Designing a minibinder against a YabP/YqfC family sporulation protein

Our target, from Bacillota, possibly one domain of the full protein: MNRFEDSDILTKTAELLDLPMDVVAGLPNLELLGDRQLFLSHHQGILSYSDTAIDVNCGALLVRVRGRGLQLLSMTGDEMRIGGTIEGIELTR

Our starting design, a 92-residue minibinder: HSSRIEFGAEVQEVQVGGKRAYLIALLRFEEEDGKSEIELAVPPVFVGVDASLEEIYEELVKYIEKNIKDPEEREKLKEVAKEAVEKIRELQ

Predicted starting complex, target first:
Amino acid sequence: MNRFEDSDILTKTAELLDLPMDVVAGLPNLELLGDRQLFLSHHQGILSYSDTAIDVNCGALLVRVRGRGLQLLSMTGDEMRIGGTIEGIELTR
Amino acid sequence: HSSRIEFGAEVQEVQVGGKRAYLIALLRFEEEDGKSEIELAVPPVFVGVDASLEEIYEELVKYIEKNIKDPEEREKLKEVAKEAVEKIRELQ
């Protein structure tokens, strides 16, 4: 079976981004400004913090931000912004 | 022009280098003409969970005095720092 067809749900995630996905599924919304800033909403707090990795609890997902010179730029109970040089973002259930 | 500035605090226990610490975010909320902006008023403050409440407050005041020049904002942020310390007391 074609790998693309078996992963249609995953590769159609961009199409689902036109839906209020974070409202329907309780998922975080992530917005990147290049590799320099990540805006993240619907978080449930920071689990681990360093200048090379920041782990964020987002309920159903753990969001791991990896990079260099990472720092928290803003944070409320729902939203946060992380700056630095972002080299990877991992989403784990 | 309608403009409003408010201050707040968020406190969380986190791990820094495998050690437990409190992350203290002192926040500045600005609303102007229906637009809202939220930013850290000072850099994020990390203190070890073994720090006394007095030491935590003094560290917060040092950050405020270093980064904030407006006396009125300094005083408001010092009140918010007391709220952050109280939140930490409740976590213990």

The site comprised two stretches of the target, G45 to Y49 and Q71 to E79, mostly strand with some loop. The starting design had no reliable placement on the target. Every structure and outcome here was computed, and none was checked by experiment.

Trial 1. We began with Q15N in the binder's first strand, where the glutamine had no contacts we could trust. Predicted binding was essentially unchanged. The asparagine made backbone hydrogen bonds with target L47 and Y49, plus a backbone-mediated one with S48, but these brought no advantage, and we kept the starting design.

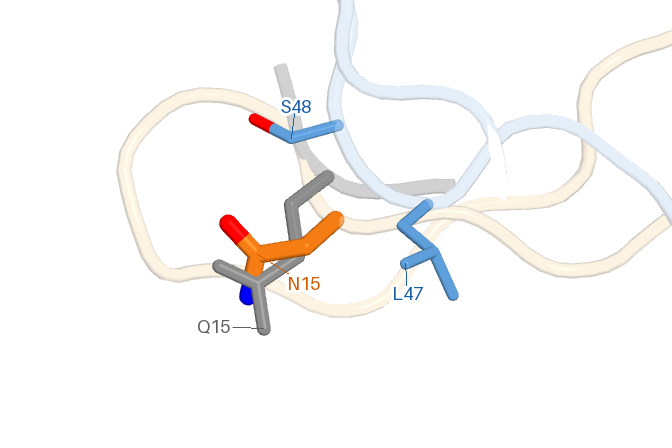
Q15N beside target L47 and S48, with the old side chain gray, the new one orange and target residues blue, as in all the close-ups. These views use one predicted model apiece and draw its polar contacts as dashes; some don't hold up in repeat predictions, and the text doesn't count them.

Trial 2. Next came I38D in the third strand, again at a residue with no dependable contacts. The variant was a better predicted binder and became the best design so far. The aspartate hydrogen-bonded to target S74, despite lying near the like charge of target E79. A polar group may have suited this spot, or losing the isoleucine may have helped.

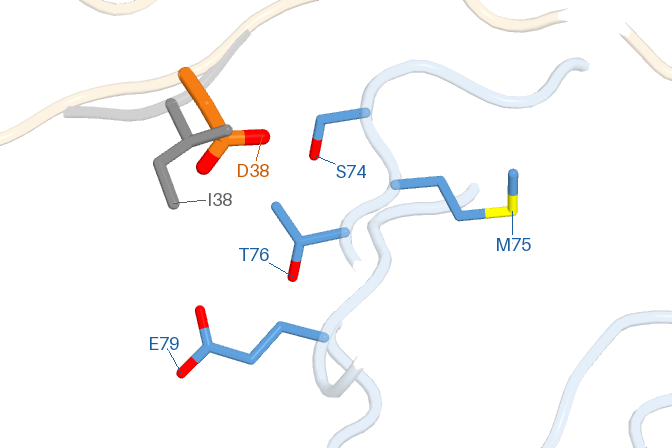
I38D with target S74, M75, T76 and E79.

Trial 3. L40F replaced a third-strand leucine that rested against target L72 and L73 and shared a backbone hydrogen bond with L73. Predicted binding was sharply reduced, and the binder could no longer be placed with confidence. The rigid ring was probably too bulky where the two strands met.

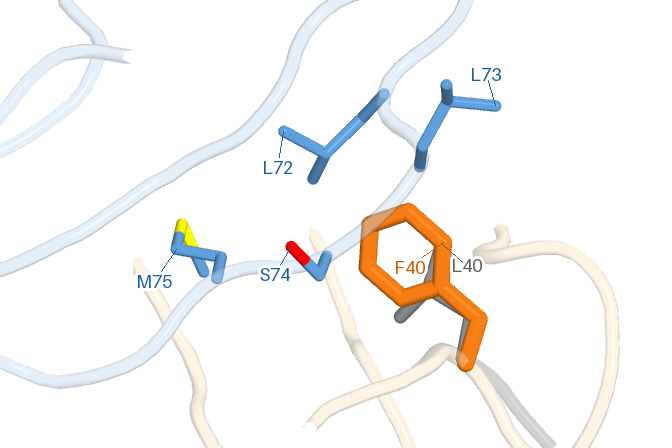
L40F laid onto the earlier design's pose, with target L72, L73, S74 and M75.

Trial 4. In the first strand, V16Y changed a valine that only grazed target Y49. Predicted binding improved greatly, giving a new best design so far. The tyrosine packed against Y49, presumably because a broad aromatic ring could cover a surface that valine scarcely reached. Binder Q15, L23 and L40 also gained packing, on target S48, Y49 and S74 respectively. Binder E10 lost contact with target T76 and G77, and binder D38 moved away from target E79.

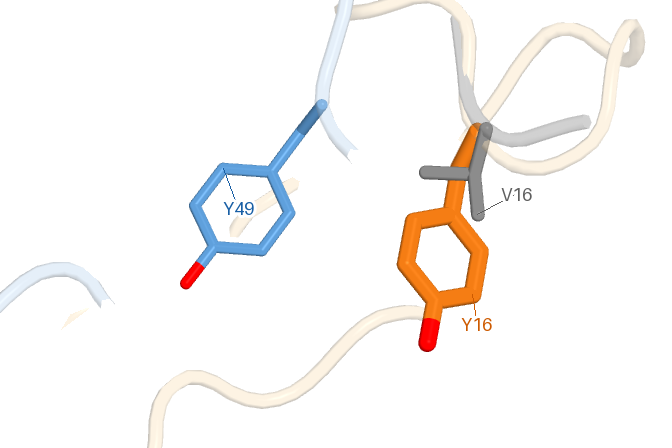
V16Y with target Y49.

Trial 5. A25M lengthened a second-strand alanine that lightly brushed target M75. This was a much poorer predicted binder. The methionine did reach target L72 and M75, but binder E10 and L27 came off M75, and binder L23 came off target Y49. The larger side chain seems to have won its contacts by displacing others.

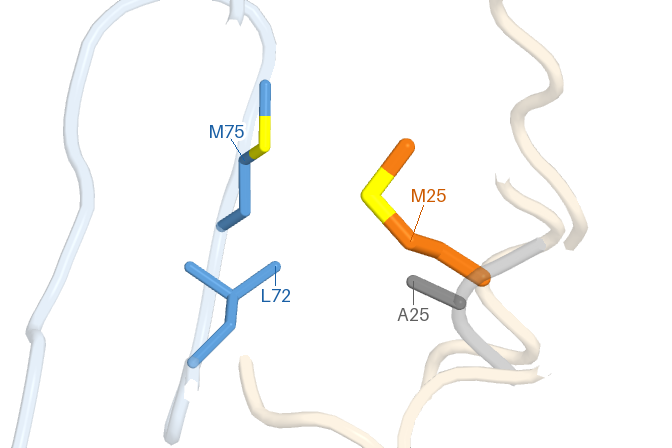
A25M with target L72 and M75.

Trial 6. With E39M, we changed a third-strand glutamate that made only glancing contact with target L73 and S74. Predicted binding stayed about level, and the mutation was not kept. Methionine was just as peripheral, suggesting that this side chain mattered little to the interface.

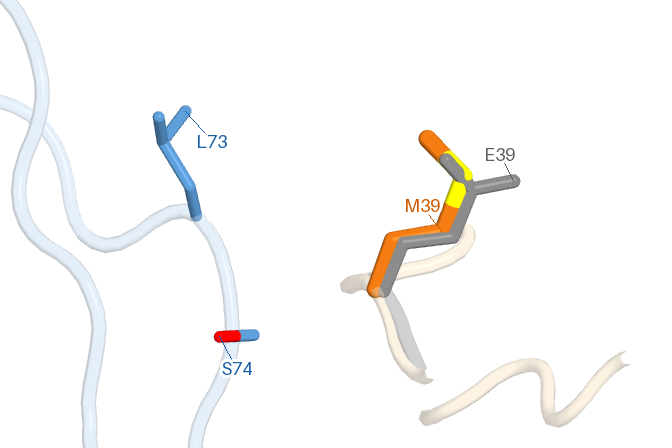
E39M with target L73 and S74.

Trial 7. Q12I altered a first-strand glutamine that lay against target G45, I46 and M75 and hydrogen-bonded to the backbone of I46. Predicted binding fell steeply. Isoleucine packed against the same residues, but its hydrocarbon side chain could not make the hydrogen bond, which was the likely cost. Elsewhere, binder E10 gained target T76, while binder L40 lost target S74.

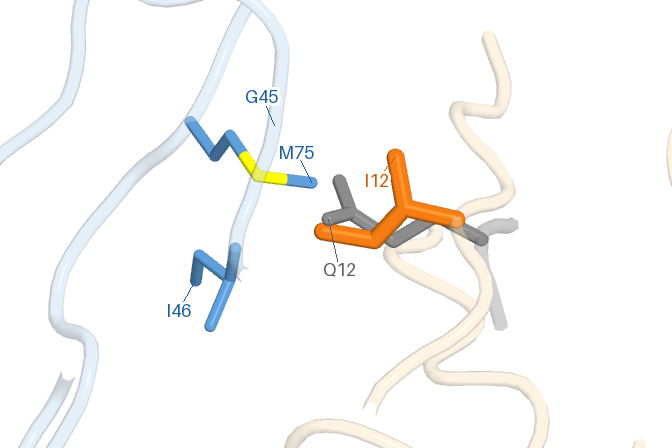
Q12I with target G45, I46 and M75.

Trial 8. We then tried Q15M/D38P. Binder Q15 paired its backbone with target L47 and Y49 and packed on S48, while binder D38 now leaned on target T76. Predicted binding was much the same, so neither mutation was carried forward. Methionine preserved the glutamine's contacts, as might be expected where the backbone does the pairing. Proline stayed on T76 and made a backbone hydrogen bond to target S74. Binder E37 gained a salt bridge to target R81, but some packing was lost elsewhere, so gains and losses may have cancelled.

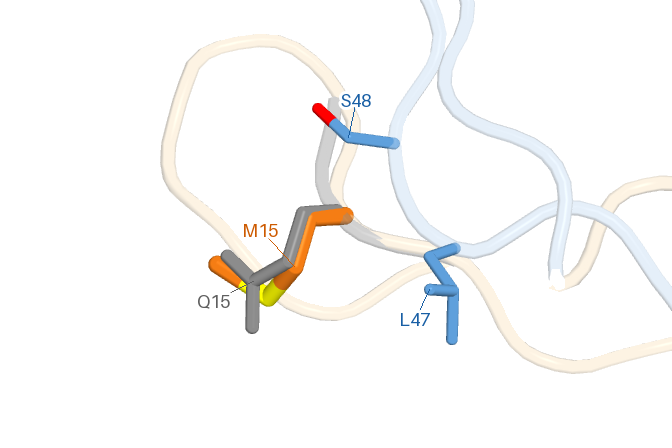
Q15M with target L47 and S48.

Trial 9. E10L/E13D changed two first-strand glutamates, the first packed on target M75 and the second just skimming target I46. The pair made a far poorer predicted binder. Leucine contacted target M75 and T76, and aspartate still skimmed I46. However, binder Q12, L23 and F29 lost their packing on target I46, Y49 and T76 respectively. The interface may have shifted, though we could not assign that to either mutation.

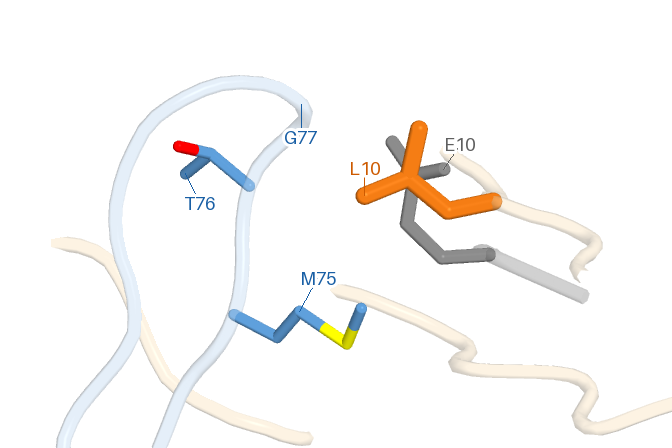
E10L with target M75, T76 and G77.

Trial 10. Turning to the fourth strand, F46P replaced a binder phenylalanine that packed against target Y49. Predicted binding was greatly reduced. Proline made no lasting contact with the target, and binder Q12, L27 and F29 lost packing as well. Removing the ring probably hurt, and proline, lacking a backbone NH, may also have disturbed the strand.

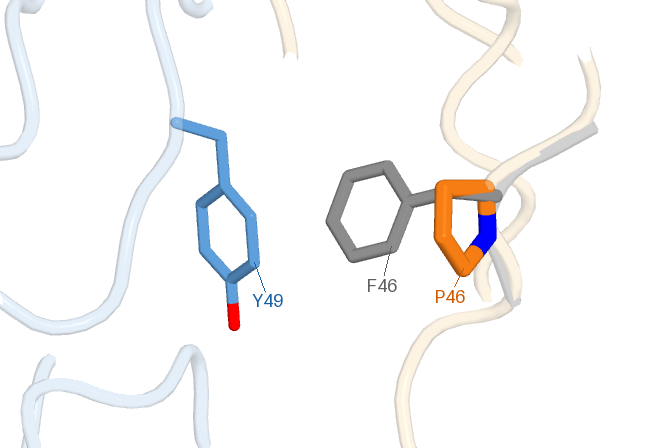
Binder F46P with target Y49.

Trial 11. F46Y added a hydroxyl to that same ring beside target Y49. The result was a much poorer predicted binder, with no trustworthy placement. Aromatic character alone was evidently not enough. Perhaps the hydroxyl lacked room or a partner, but we had no contacts to confirm that.

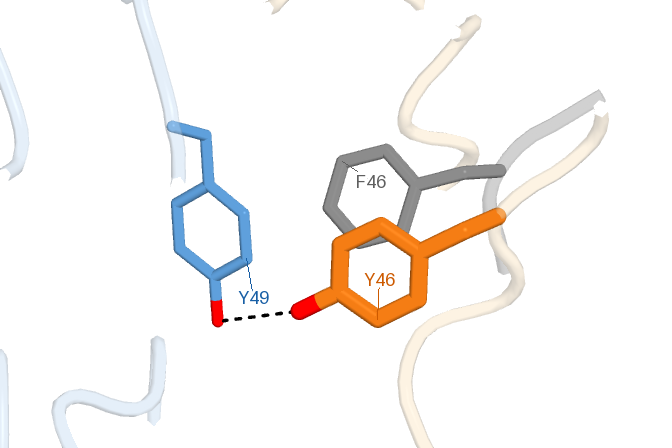
Binder F46Y with target Y49.

Trial 12. V14S exchanged a first-strand valine that sat against target I46. Predicted binding dropped heavily, and the binder's position became uncertain. Serine is smaller, more polar and less inclined to form strands, so it probably gave up both hydrophobic contact and local support.

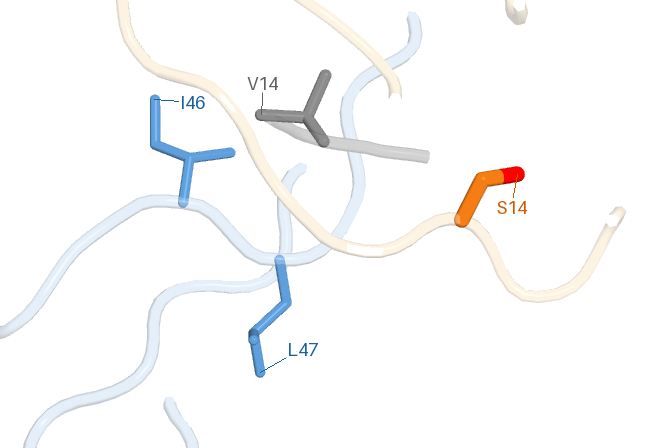
V14S laid onto the earlier design's pose, with target I46 and L47.

Trial 13. We revisited L40F, now with binder Y16 present. Here the leucine packed on target L72, L73 and S74 and kept its backbone bond to L73. Once again predicted binding was severely reduced, with no reliable pose. The ring apparently fitted no better in this background.

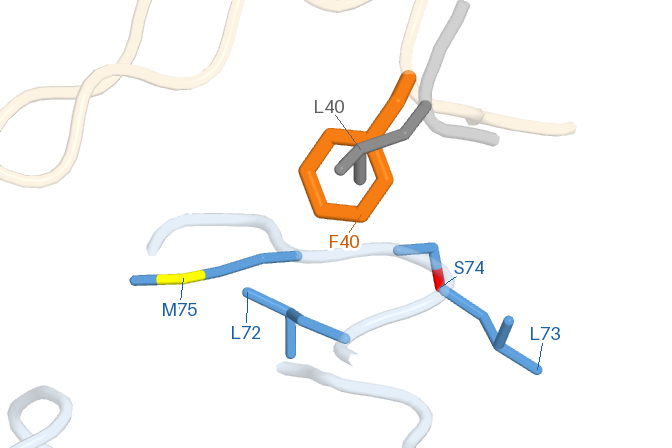
L40F with target L72, L73, S74 and M75.

Trial 14. S3V/L27I combined a first-strand serine that had no steady target contact with a second-strand leucine that packed on target M75. Predicted binding improved, and this became the best design so far. Valine stayed clear of the target, and isoleucine only brushed M75. Binder E10 gained packing on target T76, while binder D38 lost it and binder L23 left target Y49. These contacts did not explain the gain. Both new residues are beta-branched and might have steadied the binder's sheet, but neither was tested alone.

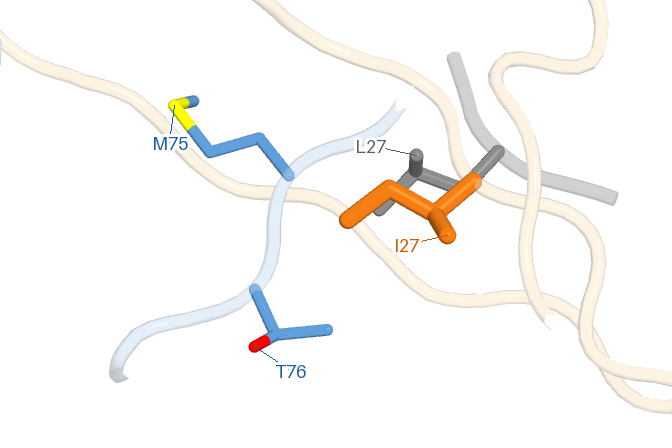
L27I with target M75 and T76.

Trial 15. E10Q removed the charge from a glutamate now lying against target M75 and T76. This was a poorer predicted binder. Glutamine held on to T76 but lost M75. That may have contributed, although the glutamate had no salt bridge to explain why its charge should matter.

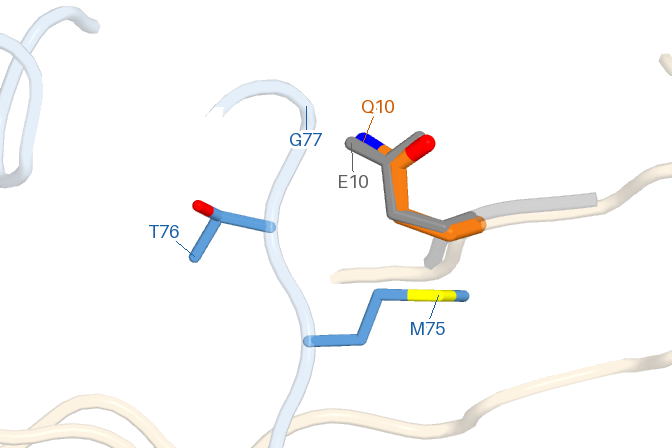
E10Q with target M75, T76 and G77.

Trial 16. L40V shortened the leucine that packed on target L72, L73 and S74 and bonded to the backbone of L73. Predicted binding was reduced by a wide margin. Valine kept everything except the S74 contact. Taken with the phenylalanine trials, this suggested a space fitted closely to leucine, which valine underfilled and phenylalanine crowded.

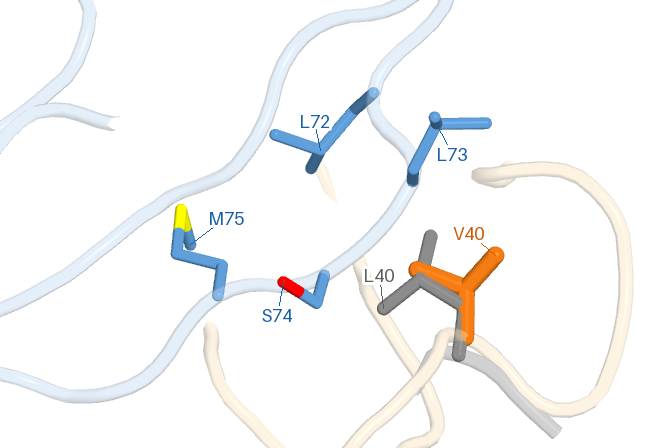
L40V with target L72, L73, S74 and M75.

Trial 17. In E10Q/Q12M, the glutamate had packed on target M75 and T76, and the glutamine on target G45, I46 and M75, with its hydrogen bond to the I46 backbone. The variant was a far poorer predicted binder and could not be placed reliably. E10Q alone had cost less, so Q12M likely added to the damage. Like isoleucine, methionine could not replace the glutamine's hydrogen bond.

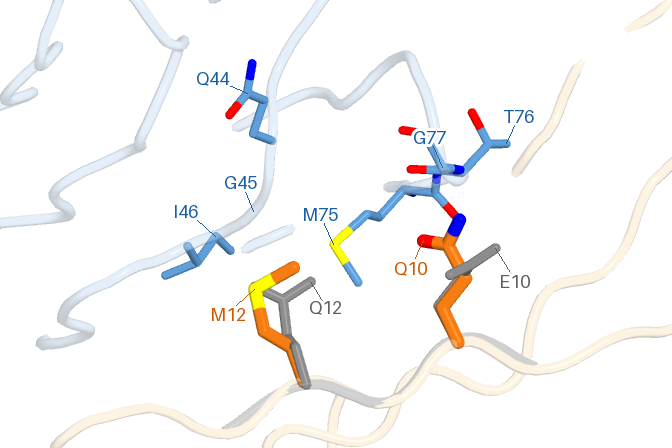
E10Q/Q12M laid onto the earlier design's pose, with target Q44, G45, I46, M75, T76 and G77.

Trial 18. F46R put a flexible, charged side chain in place of the binder ring against target Y49. Predicted binding declined sharply, leaving no convincing pose. Arginine can stack on tyrosine, but all the substitutions here pointed toward a need for phenylalanine's flat, nonpolar shape.

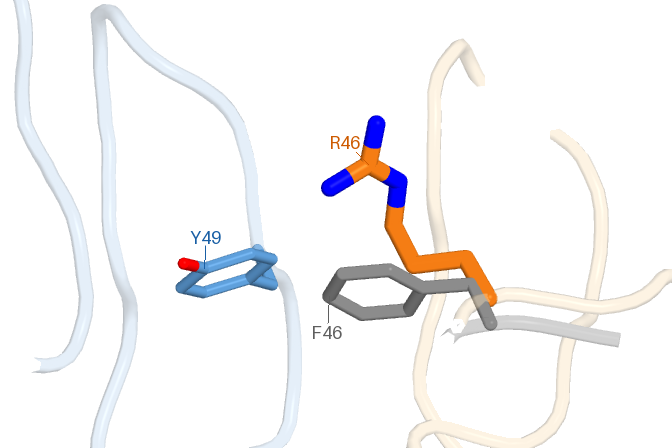
Binder F46R with target Y49.

The best design overall came from trial 14 and carried S3V/V16Y/L27I/I38D. It was a far better predicted binder than the start, with a confidently modelled interface.

Its sequence: HSVRIEFGAEVQEVQYGGKRAYLIALIRFEEEDGKSEDELAVPPVFVGVDASLEEIYEELVKYIEKNIKDPEEREKLKEVAKEAVEKIRELQ

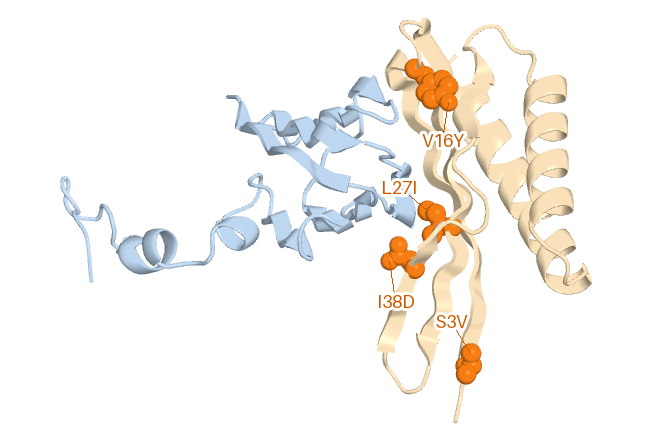
The final complex, with the target pale blue, the binder pale orange and side chains that differ from the start as orange spheres.

So what did this target want? The predictions favored backbone pairing along both stretches of the site, with binder Q15 bonded to target L47 and Y49, and binder L40 to target L73. They favored aromatic cover for target Y49, with tyrosine at binder position 16 and specifically phenylalanine at 46. Around target I46, they favored a hydrophobic valine at binder position 14 and a glutamine at 12 able to bond to the target's backbone. Along target L72 to T76, they favored leucine at binder position 40 and glutamate at 10, with binder F29 also packing on T76.

The side chains at binder positions 15 and 39 appeared more forgiving, and aspartate at 38 was preferred to isoleucine despite ending up near target E79. The changes to avoid, by these predictions, were extra bulk at binder position 25, a larger or smaller residue at 40, a nonpolar replacement at 12, a small polar one at 14, and proline, a hydroxyl or a charge at 46.